# Designing a minibinder against a Pseudomonas CdiI protein

The target is a CdiI immunity domain protein from Pseudomonas. Its binding site combines helices with loops, one of which runs from a pair of glycines into adjacent tyrosines.

Target sequence: MNKDYPKLQQFLSGYFNQDWVDEYSNADEVIANYLSEAPAETIELTKLELAKLIFANLPEPQLQNLLFLEIGCGYYYPHKWPSGTLWLNHIFRKLDKHSPNITK

Starting binder, 78 residues: MSKKELRRIIREEALEVAEQVAKILRREGLPDLANEALIIGEIAEMENERKRKVGWGLLYQIIEGAREKGIKIEVKIQ

Predicted structure:
Amino acid sequence: MNKDYPKLQQFLSGYFNQDWVDEYSNADEVIANYLSEAPAETIELTKLELAKLIFANLPEPQLQNLLFLEIGCGYYYPHKWPSGTLWLNHIFRKLDKHSPNITK
Amino acid sequence: MSKKELRRIIREEALEVAEQVAKILRREGLPDLANEALIIGEIAEMENERKRKVGWGLLYQIIEGAREKGIKIEVKIQ
Repeated sequence: MNKDYPKLQQFLSGYFNQDWVDEYSNADEVIANYLSEAPAETIELTKLELAKLIFANLPEPQLQNLLFLEIGCGYYYPHKWPSGTLWLNHIFRKLDKHSPNITK
Repeated sequence: MSKKELRRIIREEALEVAEQVAKILRREGLPDLANEALIIGEIAEMENERKRKVGWGLLYQIIEGAREKGIKIEVKIQ
């Protein structure tokens, strides 16, 4: 259990699980599915935790250790992203642009 | 080799797979990726089940990503 980033951990480890590549064609599809399912309150907490992690400005080796070992993110982002920080900023922008569904 | 068979071999022999993959990646001029494959192979054999499973998935993604770039990766186990 990661005490500093619990909502981010639920997102990253739950949606980027060991088998996600069998269900999704790319990481952005995983993020889109999370956004379609998660409550607005959960998404807001995840955004705050993303900002907190980005502001921590961890060197890449420490960030990889946090994402892969402590959080348990199952996406090997270095194939597509020069750094974890760039990928985290990408996620943040996706979440920030998301309009919560308001059931009428 | 099928994706399902590759996943099985990774689960059973993660570090051996990682070592073979790293040798290939070094020959292809990708020593940083080779080093990451070895680190992830160690994660894939950790005692903690959750971390081990993440390692399996990450190693699989390294192999498949390299194959998508045209690198021929063949792993031979028993």

Every structure and binding change here comes from computation, not measurement. Each design makes swaps in the best binder so far, called the parent, and is compared with it.

## Helix 4 and the tyrosine loop

Q: Does the binder bind better with lysine 51 to arginine and glutamine 61 to glutamate?

A: No, it is predicted to bind far worse. In the parent, Lys51 touches target Leu69, while Gln61 nestles among target Trp20, Val21, Tyr75 and Tyr76 and hydrogen bonds to the loop's backbone. The variant has no reliable pose, so neither swap can be singled out.

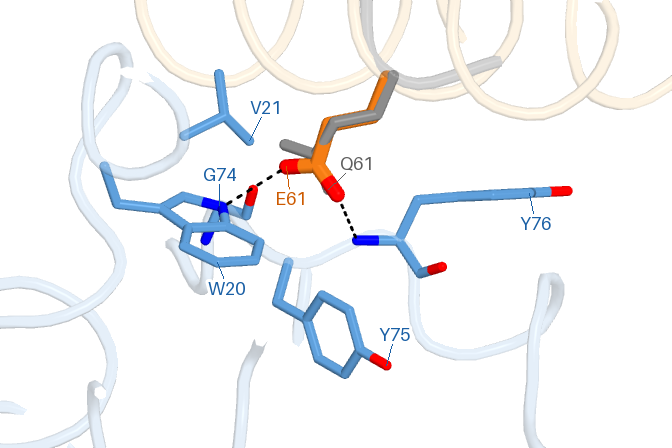
Glutamine 61 to glutamate near target Trp20, Val21 and Gly74 to Tyr76, with the old side chain gray, the new orange and the target blue. Only one of the repeated predictions is pictured each time, with dashes for its possible hydrogen bonds; the text follows the consensus of the predictions, so the two can differ.

Q: Is the effect of arginine 50 to threonine with leucine 58 to histidine positive, negative or null?

A: Strongly negative, as modelled. Thr50 loses arginine's hydrogen bond to the target's Ile71 backbone. His58 keeps leucine's contacts with target Phe68, Gly74 and Tyr76 and bonds to the Cys73 backbone, but loses Tyr75. A polar ring may suit this greasy patch poorly.

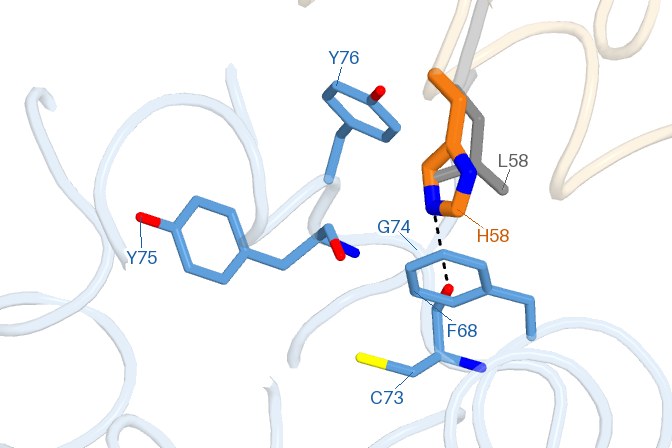
Leucine 58 to histidine near target Phe68 and Cys73 to Tyr76.

Q: Would glutamate 16 to lysine with tyrosine 60 to phenylalanine hurt the binder's grip?

A: No, the predicted grip improves, and this becomes the parent. Position 16, in helix 2, makes no lasting target contact either way. Phe60 rests on target Val21 as tyrosine did. Dropping the hydroxyl may suit that nonpolar neighbor, though either swap could be responsible.

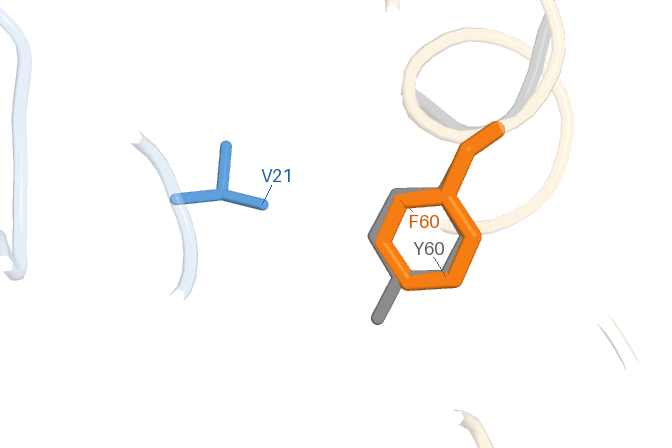
Tyrosine 60 to phenylalanine beside target Val21.

## Helix 3 and target Gln64

Q: Does glutamate 36 to glutamine make the binder stick better?

A: Yes, computed binding improves, and the swap is kept. Gln36 retains glutamate's packing and hydrogen bond with target Tyr76 and adds a bond to target Gln64. An amide can donate as well as accept hydrogen bonds, which plausibly explains the gain.

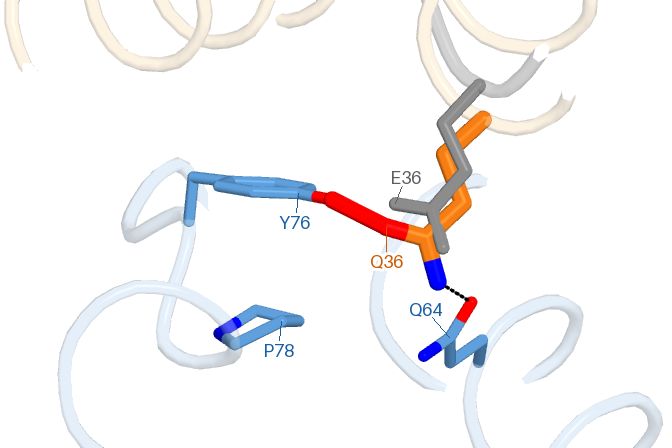
Glutamate 36 to glutamine near target Gln64, Tyr76 and Pro78.

Q: Is binding enhanced by glutamine 36 to leucine with phenylalanine 60 to tyrosine?

A: No, predicted binding is diminished. Leu36 lies against target Gln64, Phe68 and Tyr76 but cannot make glutamine's hydrogen bonds, and Tyr60 only grazes target Val21. Binder Leu33 also leaves target Tyr76 and His79. New backbone bonds elsewhere apparently do not compensate.

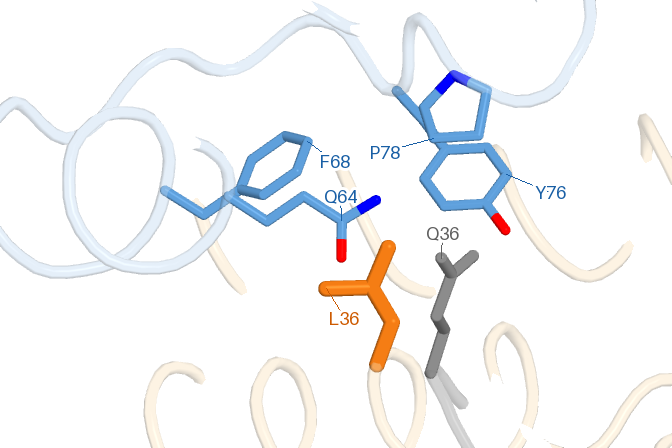
Glutamine 36 to leucine near target Gln64, Phe68, Tyr76 and Pro78.

## Contacts with target Leu69, Val21 and Tyr76

Q: Does the binder bind better with lysine 51 to methionine and alanine 66 to glutamate?

A: No, far worse by prediction, with no dependable pose. Methionine removes the charge beside target Leu69, while glutamate adds bulk and charge where Ala66 brushed target His79. Either could be the cause.

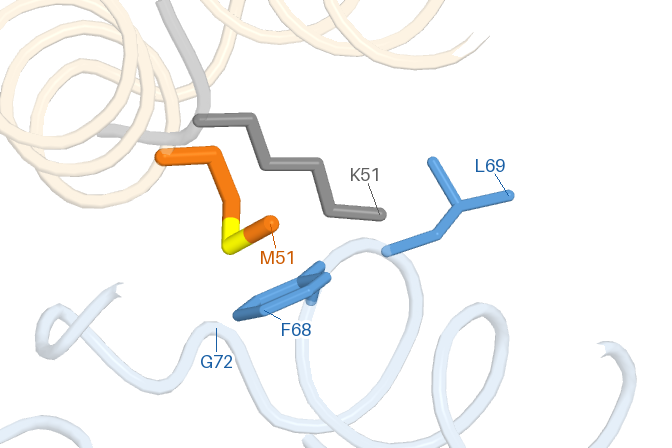
Lysine 51 to methionine near target Phe68, Leu69 and Gly72.

Q: What is the effect of isoleucine 43 to glycine with glutamine 61 to isoleucine?

A: Strongly negative in the prediction, which leaves the pose uncertain. Glycine removes the side chain resting on target Leu69 and may loosen helix 3. Isoleucine cannot supply Gln61's side-chain bonds to the target's loop.

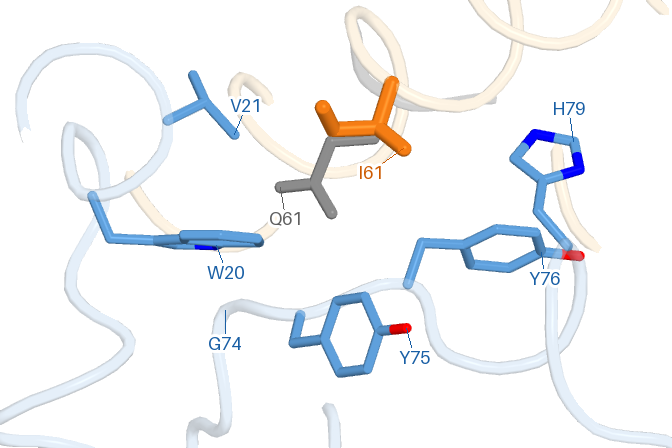
Glutamine 61 to isoleucine, overlaid on the parent's pose, near target Trp20, Val21, Gly74 to Tyr76 and His79.

Q: Would lysine 51 to leucine with isoleucine 62 to leucine hurt the grip?

A: Yes, it is expected to weaken greatly, and no trustworthy pose emerges. The parent's Ile62 presses on target Tyr76, and its backbone bonds to target His79. Leucine's different branching might disturb that fit, but the loss of Lys51 beside target Leu69 is equally suspect.

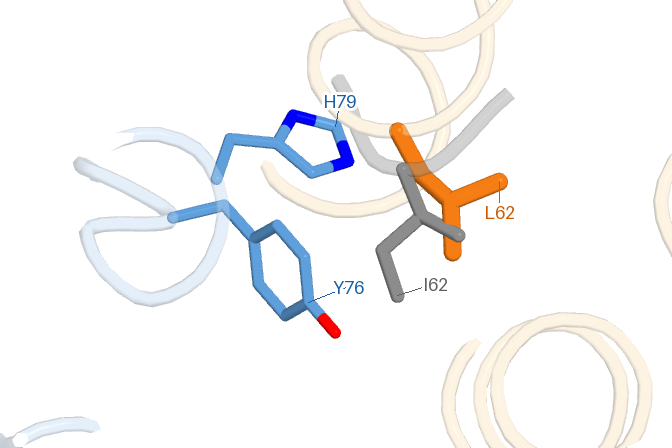
Isoleucine 62 to leucine near target Tyr76 and His79.

Q: Does phenylalanine 60 to leucine make the binder stick better?

A: No, modelled binding is worse. Leu60 fails to hold phenylalanine's contact with target Val21. Being nonpolar seems insufficient here without the ring's reach.

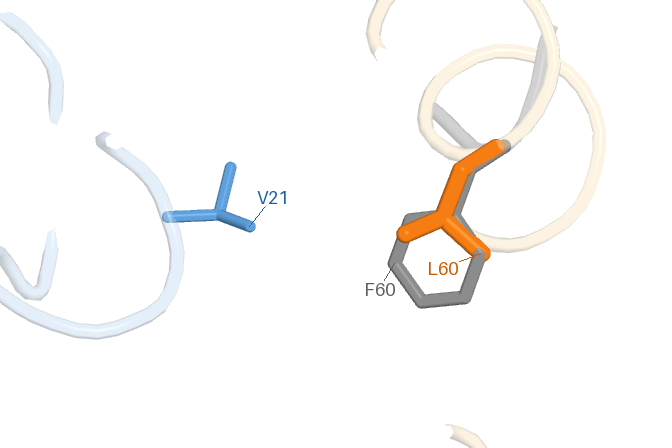
Phenylalanine 60 to leucine beside target Val21.

## Facing target His79 and Gln18

Q: Is binding enhanced by glycine 65 to serine?

A: No, it is greatly diminished in the prediction. Gly65, in helix 4, only skims target His79. Ser65 touches and hydrogen bonds to it, and binder Glu68 bonds to it too. However, His79 loses binder Leu33 and the backbone bonds from Gln61 and Ile62. Even a small side chain seems to displace a better arrangement.

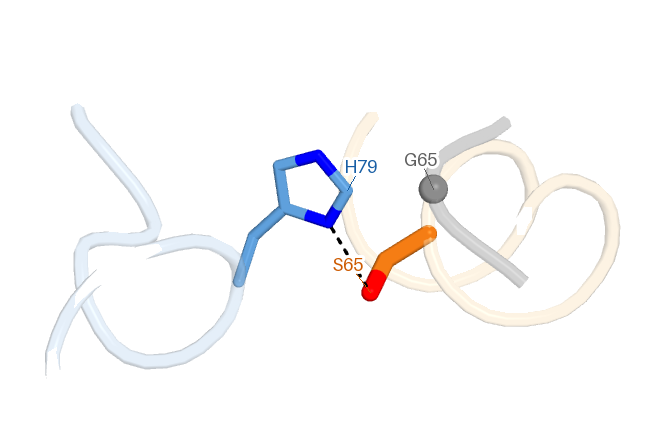
Glycine 65 to serine beside target His79.

Q: Does the binder bind better with arginine 7 to threonine and glycine 57 to tryptophan?

A: No, it is predicted to bind far worse, without a credible pose. Threonine cannot form Arg7's salt bridge from helix 1 to target Asp22. Tryptophan may also crowd the spot where Gly57 sits close to target Gln18.

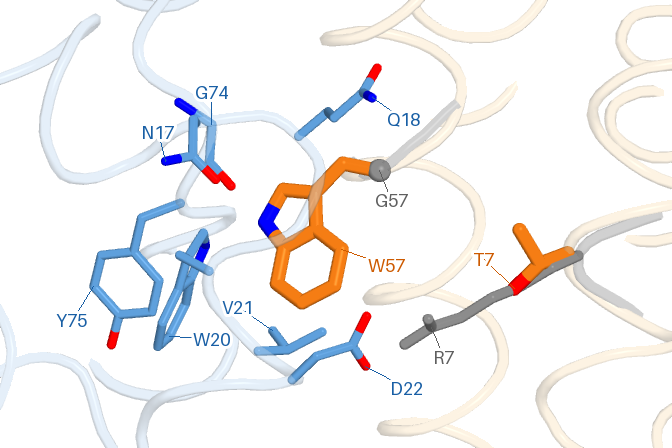
Arginine 7 to threonine and glycine 57 to tryptophan, overlaid on the parent's pose, near target Asn17, Gln18 and Trp20 to Asp22.

Q: What is the effect of glycine 65 to serine with alanine 66 to proline?

A: Strongly negative, as computed. Both positions still only graze target His79, which gains binder Arg67 but loses Leu33 and Ile62's backbone bond. Serine alone already fares badly, and proline may also strain the helix.

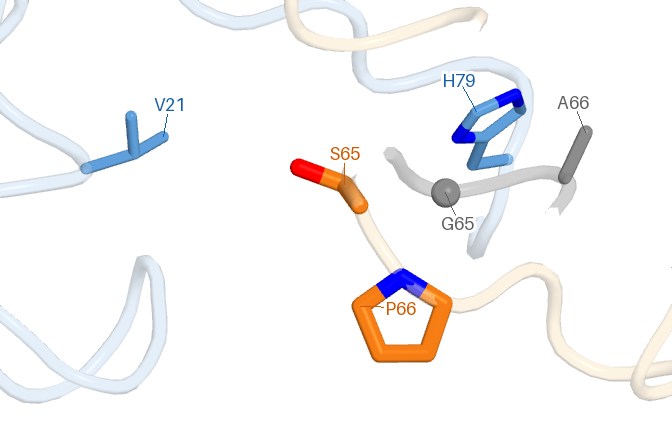
Glycine 65 to serine and alanine 66 to proline near target Val21 and His79, with the parent overlaid on the new pose.

## Helix 3 and the Tyr76 patch

Q: Would isoleucine 39 to glutamate with glutamate 42 to lysine hurt the grip?

A: No, the predicted grip improves, making this the parent. Neither position holds a target contact before or after, though binder Arg7 regains a salt bridge to target Asp19. Glu39 and Lys42, about a turn apart, might pair and steady helix 3, but the contacts give no direct explanation.

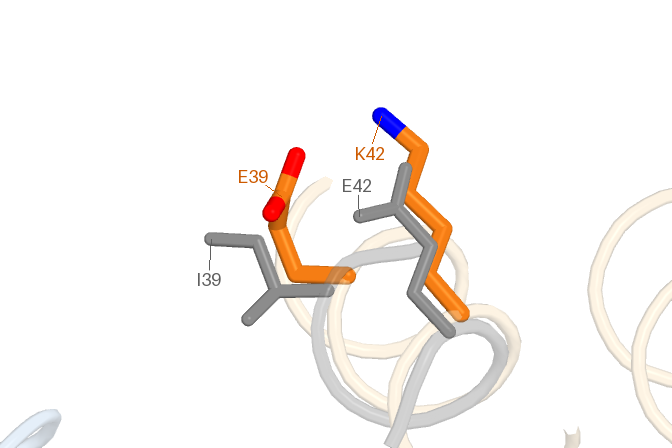
Isoleucine 39 to glutamate and glutamate 42 to lysine, with no target residue near enough to draw.

Q: Does leucine 33 to valine with glutamine 36 to valine make the binder stick better?

A: No, expected binding is far worse. Val33 loses leucine's contact with target His79 and scarcely reaches Tyr76. Val36 touches target Tyr76 but gives up the hydrogen bonds to it and Gln64. Valine is probably too short here, and it favors helices less.

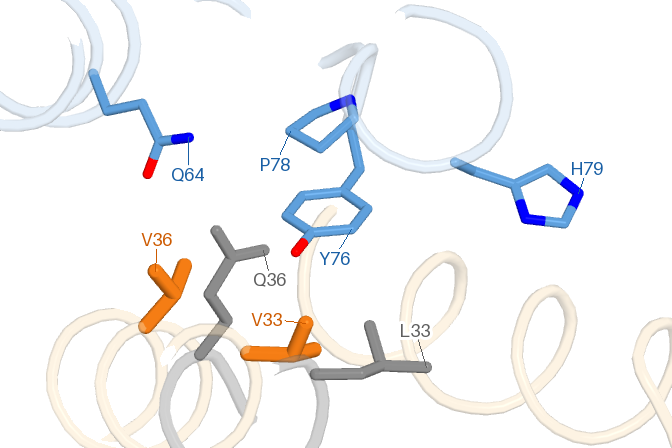
Leucine 33 to valine and glutamine 36 to valine near target Gln64, Tyr76, Pro78 and His79.

Q: Is binding enhanced by glutamine 61 to glutamate alone?

A: No, predicted binding falls sharply. Glu61 keeps glutamine's packing and gains a hydrogen bond to target Trp20, but loses the one to the target's Gly74 backbone. Binder Ile62 also loses its bond to target His79. The pocket likely needs a neutral donor, since glutamate cannot donate to a backbone carbonyl and is costly to bury.

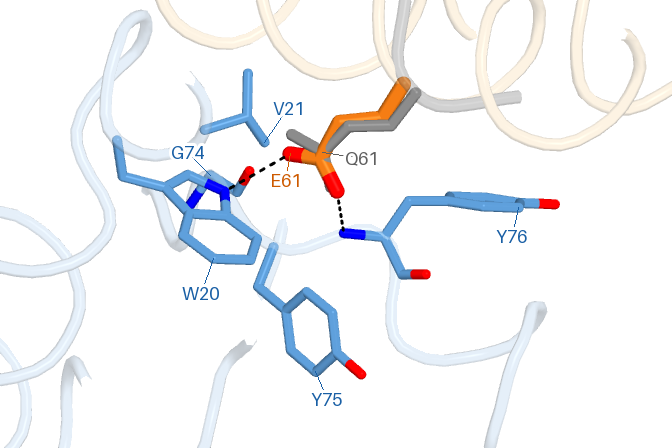
Glutamine 61 to glutamate near target Trp20, Val21 and Gly74 to Tyr76.

## Binder loops and helices 3 and 4

Q: Does the binder bind better with glutamate 13 to aspartate and isoleucine 77 to valine?

A: No, about the same by prediction, so the parent stays. These conservative loop swaps involve no lasting target contact before or after. Binder Gln36 loses its bond to target Gln64 at no evident cost, so that bond may not be the whole reason glutamine helps.

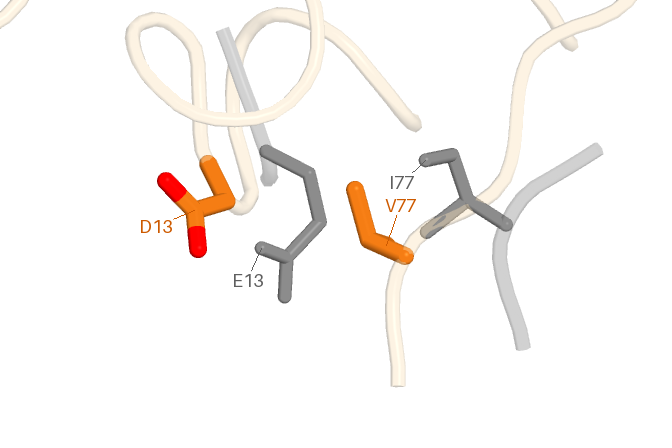
Glutamate 13 to aspartate and isoleucine 77 to valine, with no target residue near enough to draw.

Q: What is the effect of isoleucine 43 to glutamate with glycine 65 to histidine?

A: Strongly negative, as modelled. Glu43 still touches target Leu69, but puts charge against a nonpolar group. His65 fills the space beside target Tyr76 and His79, and binder Leu33 loses both. This fits crowding at position 65, though either swap may contribute.

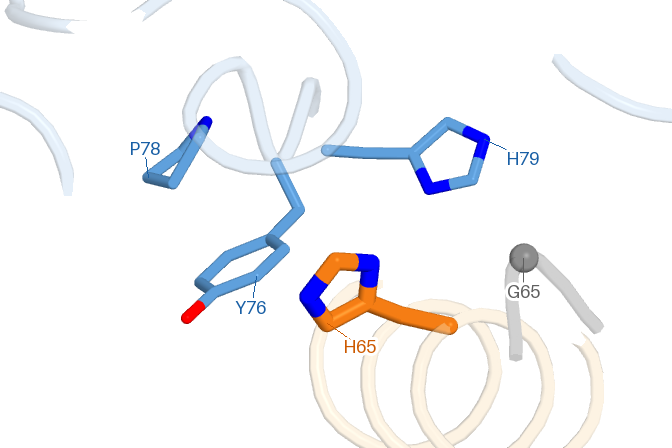
Glycine 65 to histidine near target Tyr76, Pro78 and His79.

Q: Would tryptophan 56 to asparagine hurt the grip?

A: No, binding is expected to hold steady, and the parent stays. Trp56 only brushes target Gln18 and Asn56 makes no lasting contact, so the large ring seems to add little.

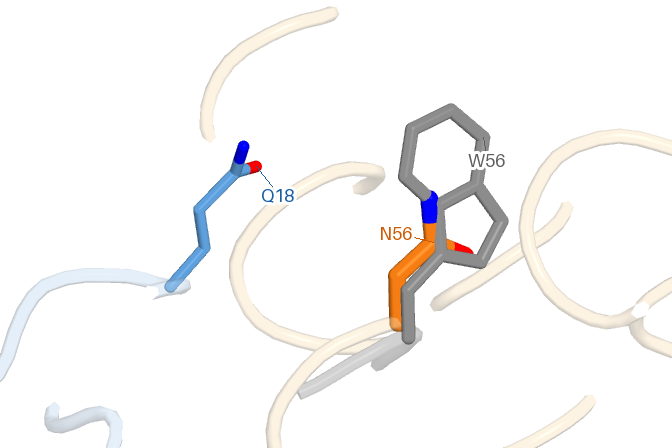
Tryptophan 56 to asparagine beside target Gln18.

## What this target wants

The best design carries glutamate 16 to lysine, glutamate 36 to glutamine, isoleucine 39 to glutamate, glutamate 42 to lysine and tyrosine 60 to phenylalanine. It is predicted to bind far better than the start, with a confidently modelled interface.

Final binder: MSKKELRRIIREEALKVAEQVAKILRREGLPDLANQALEIGKIAEMENERKRKVGWGLLFQIIEGAREKGIKIEVKIQ

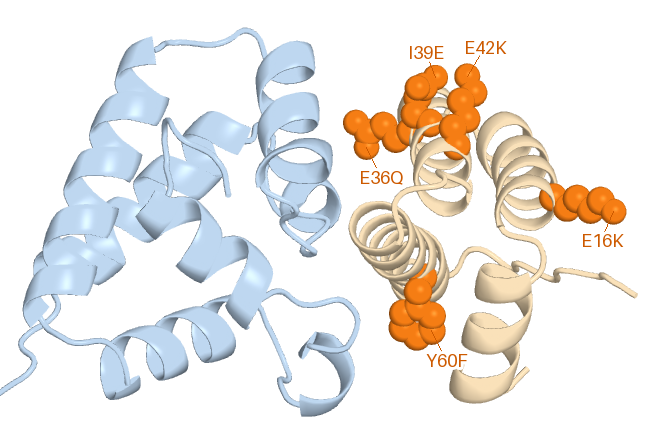
The final complex, with the target pale blue, the binder pale orange and side chains that differ from the start as orange spheres.

The predictions favor surrounding target Tyr76 with nonpolar binder residues Leu33, Ile40, Leu58 and Ile62, plus neutral amides at 36 and 61. Single swaps support glutamine over glutamate at both amide positions, phenylalanine over leucine at 60 against target Val21, and glycine over serine at 65 beside target His79.

They also favor keeping binder Arg7 for target Asp19 and Asp22, Ile43 and Lys51 against target Leu69, and a small residue at 57, though these are changed only in pairs. Binder positions 13, 56 and 77 tolerate the swaps tried.

Above all, the predictions favor avoiding negative charge at 61, added bulk at 65, and shorter side chains that no longer reach the target's Val21, Tyr76 or His79.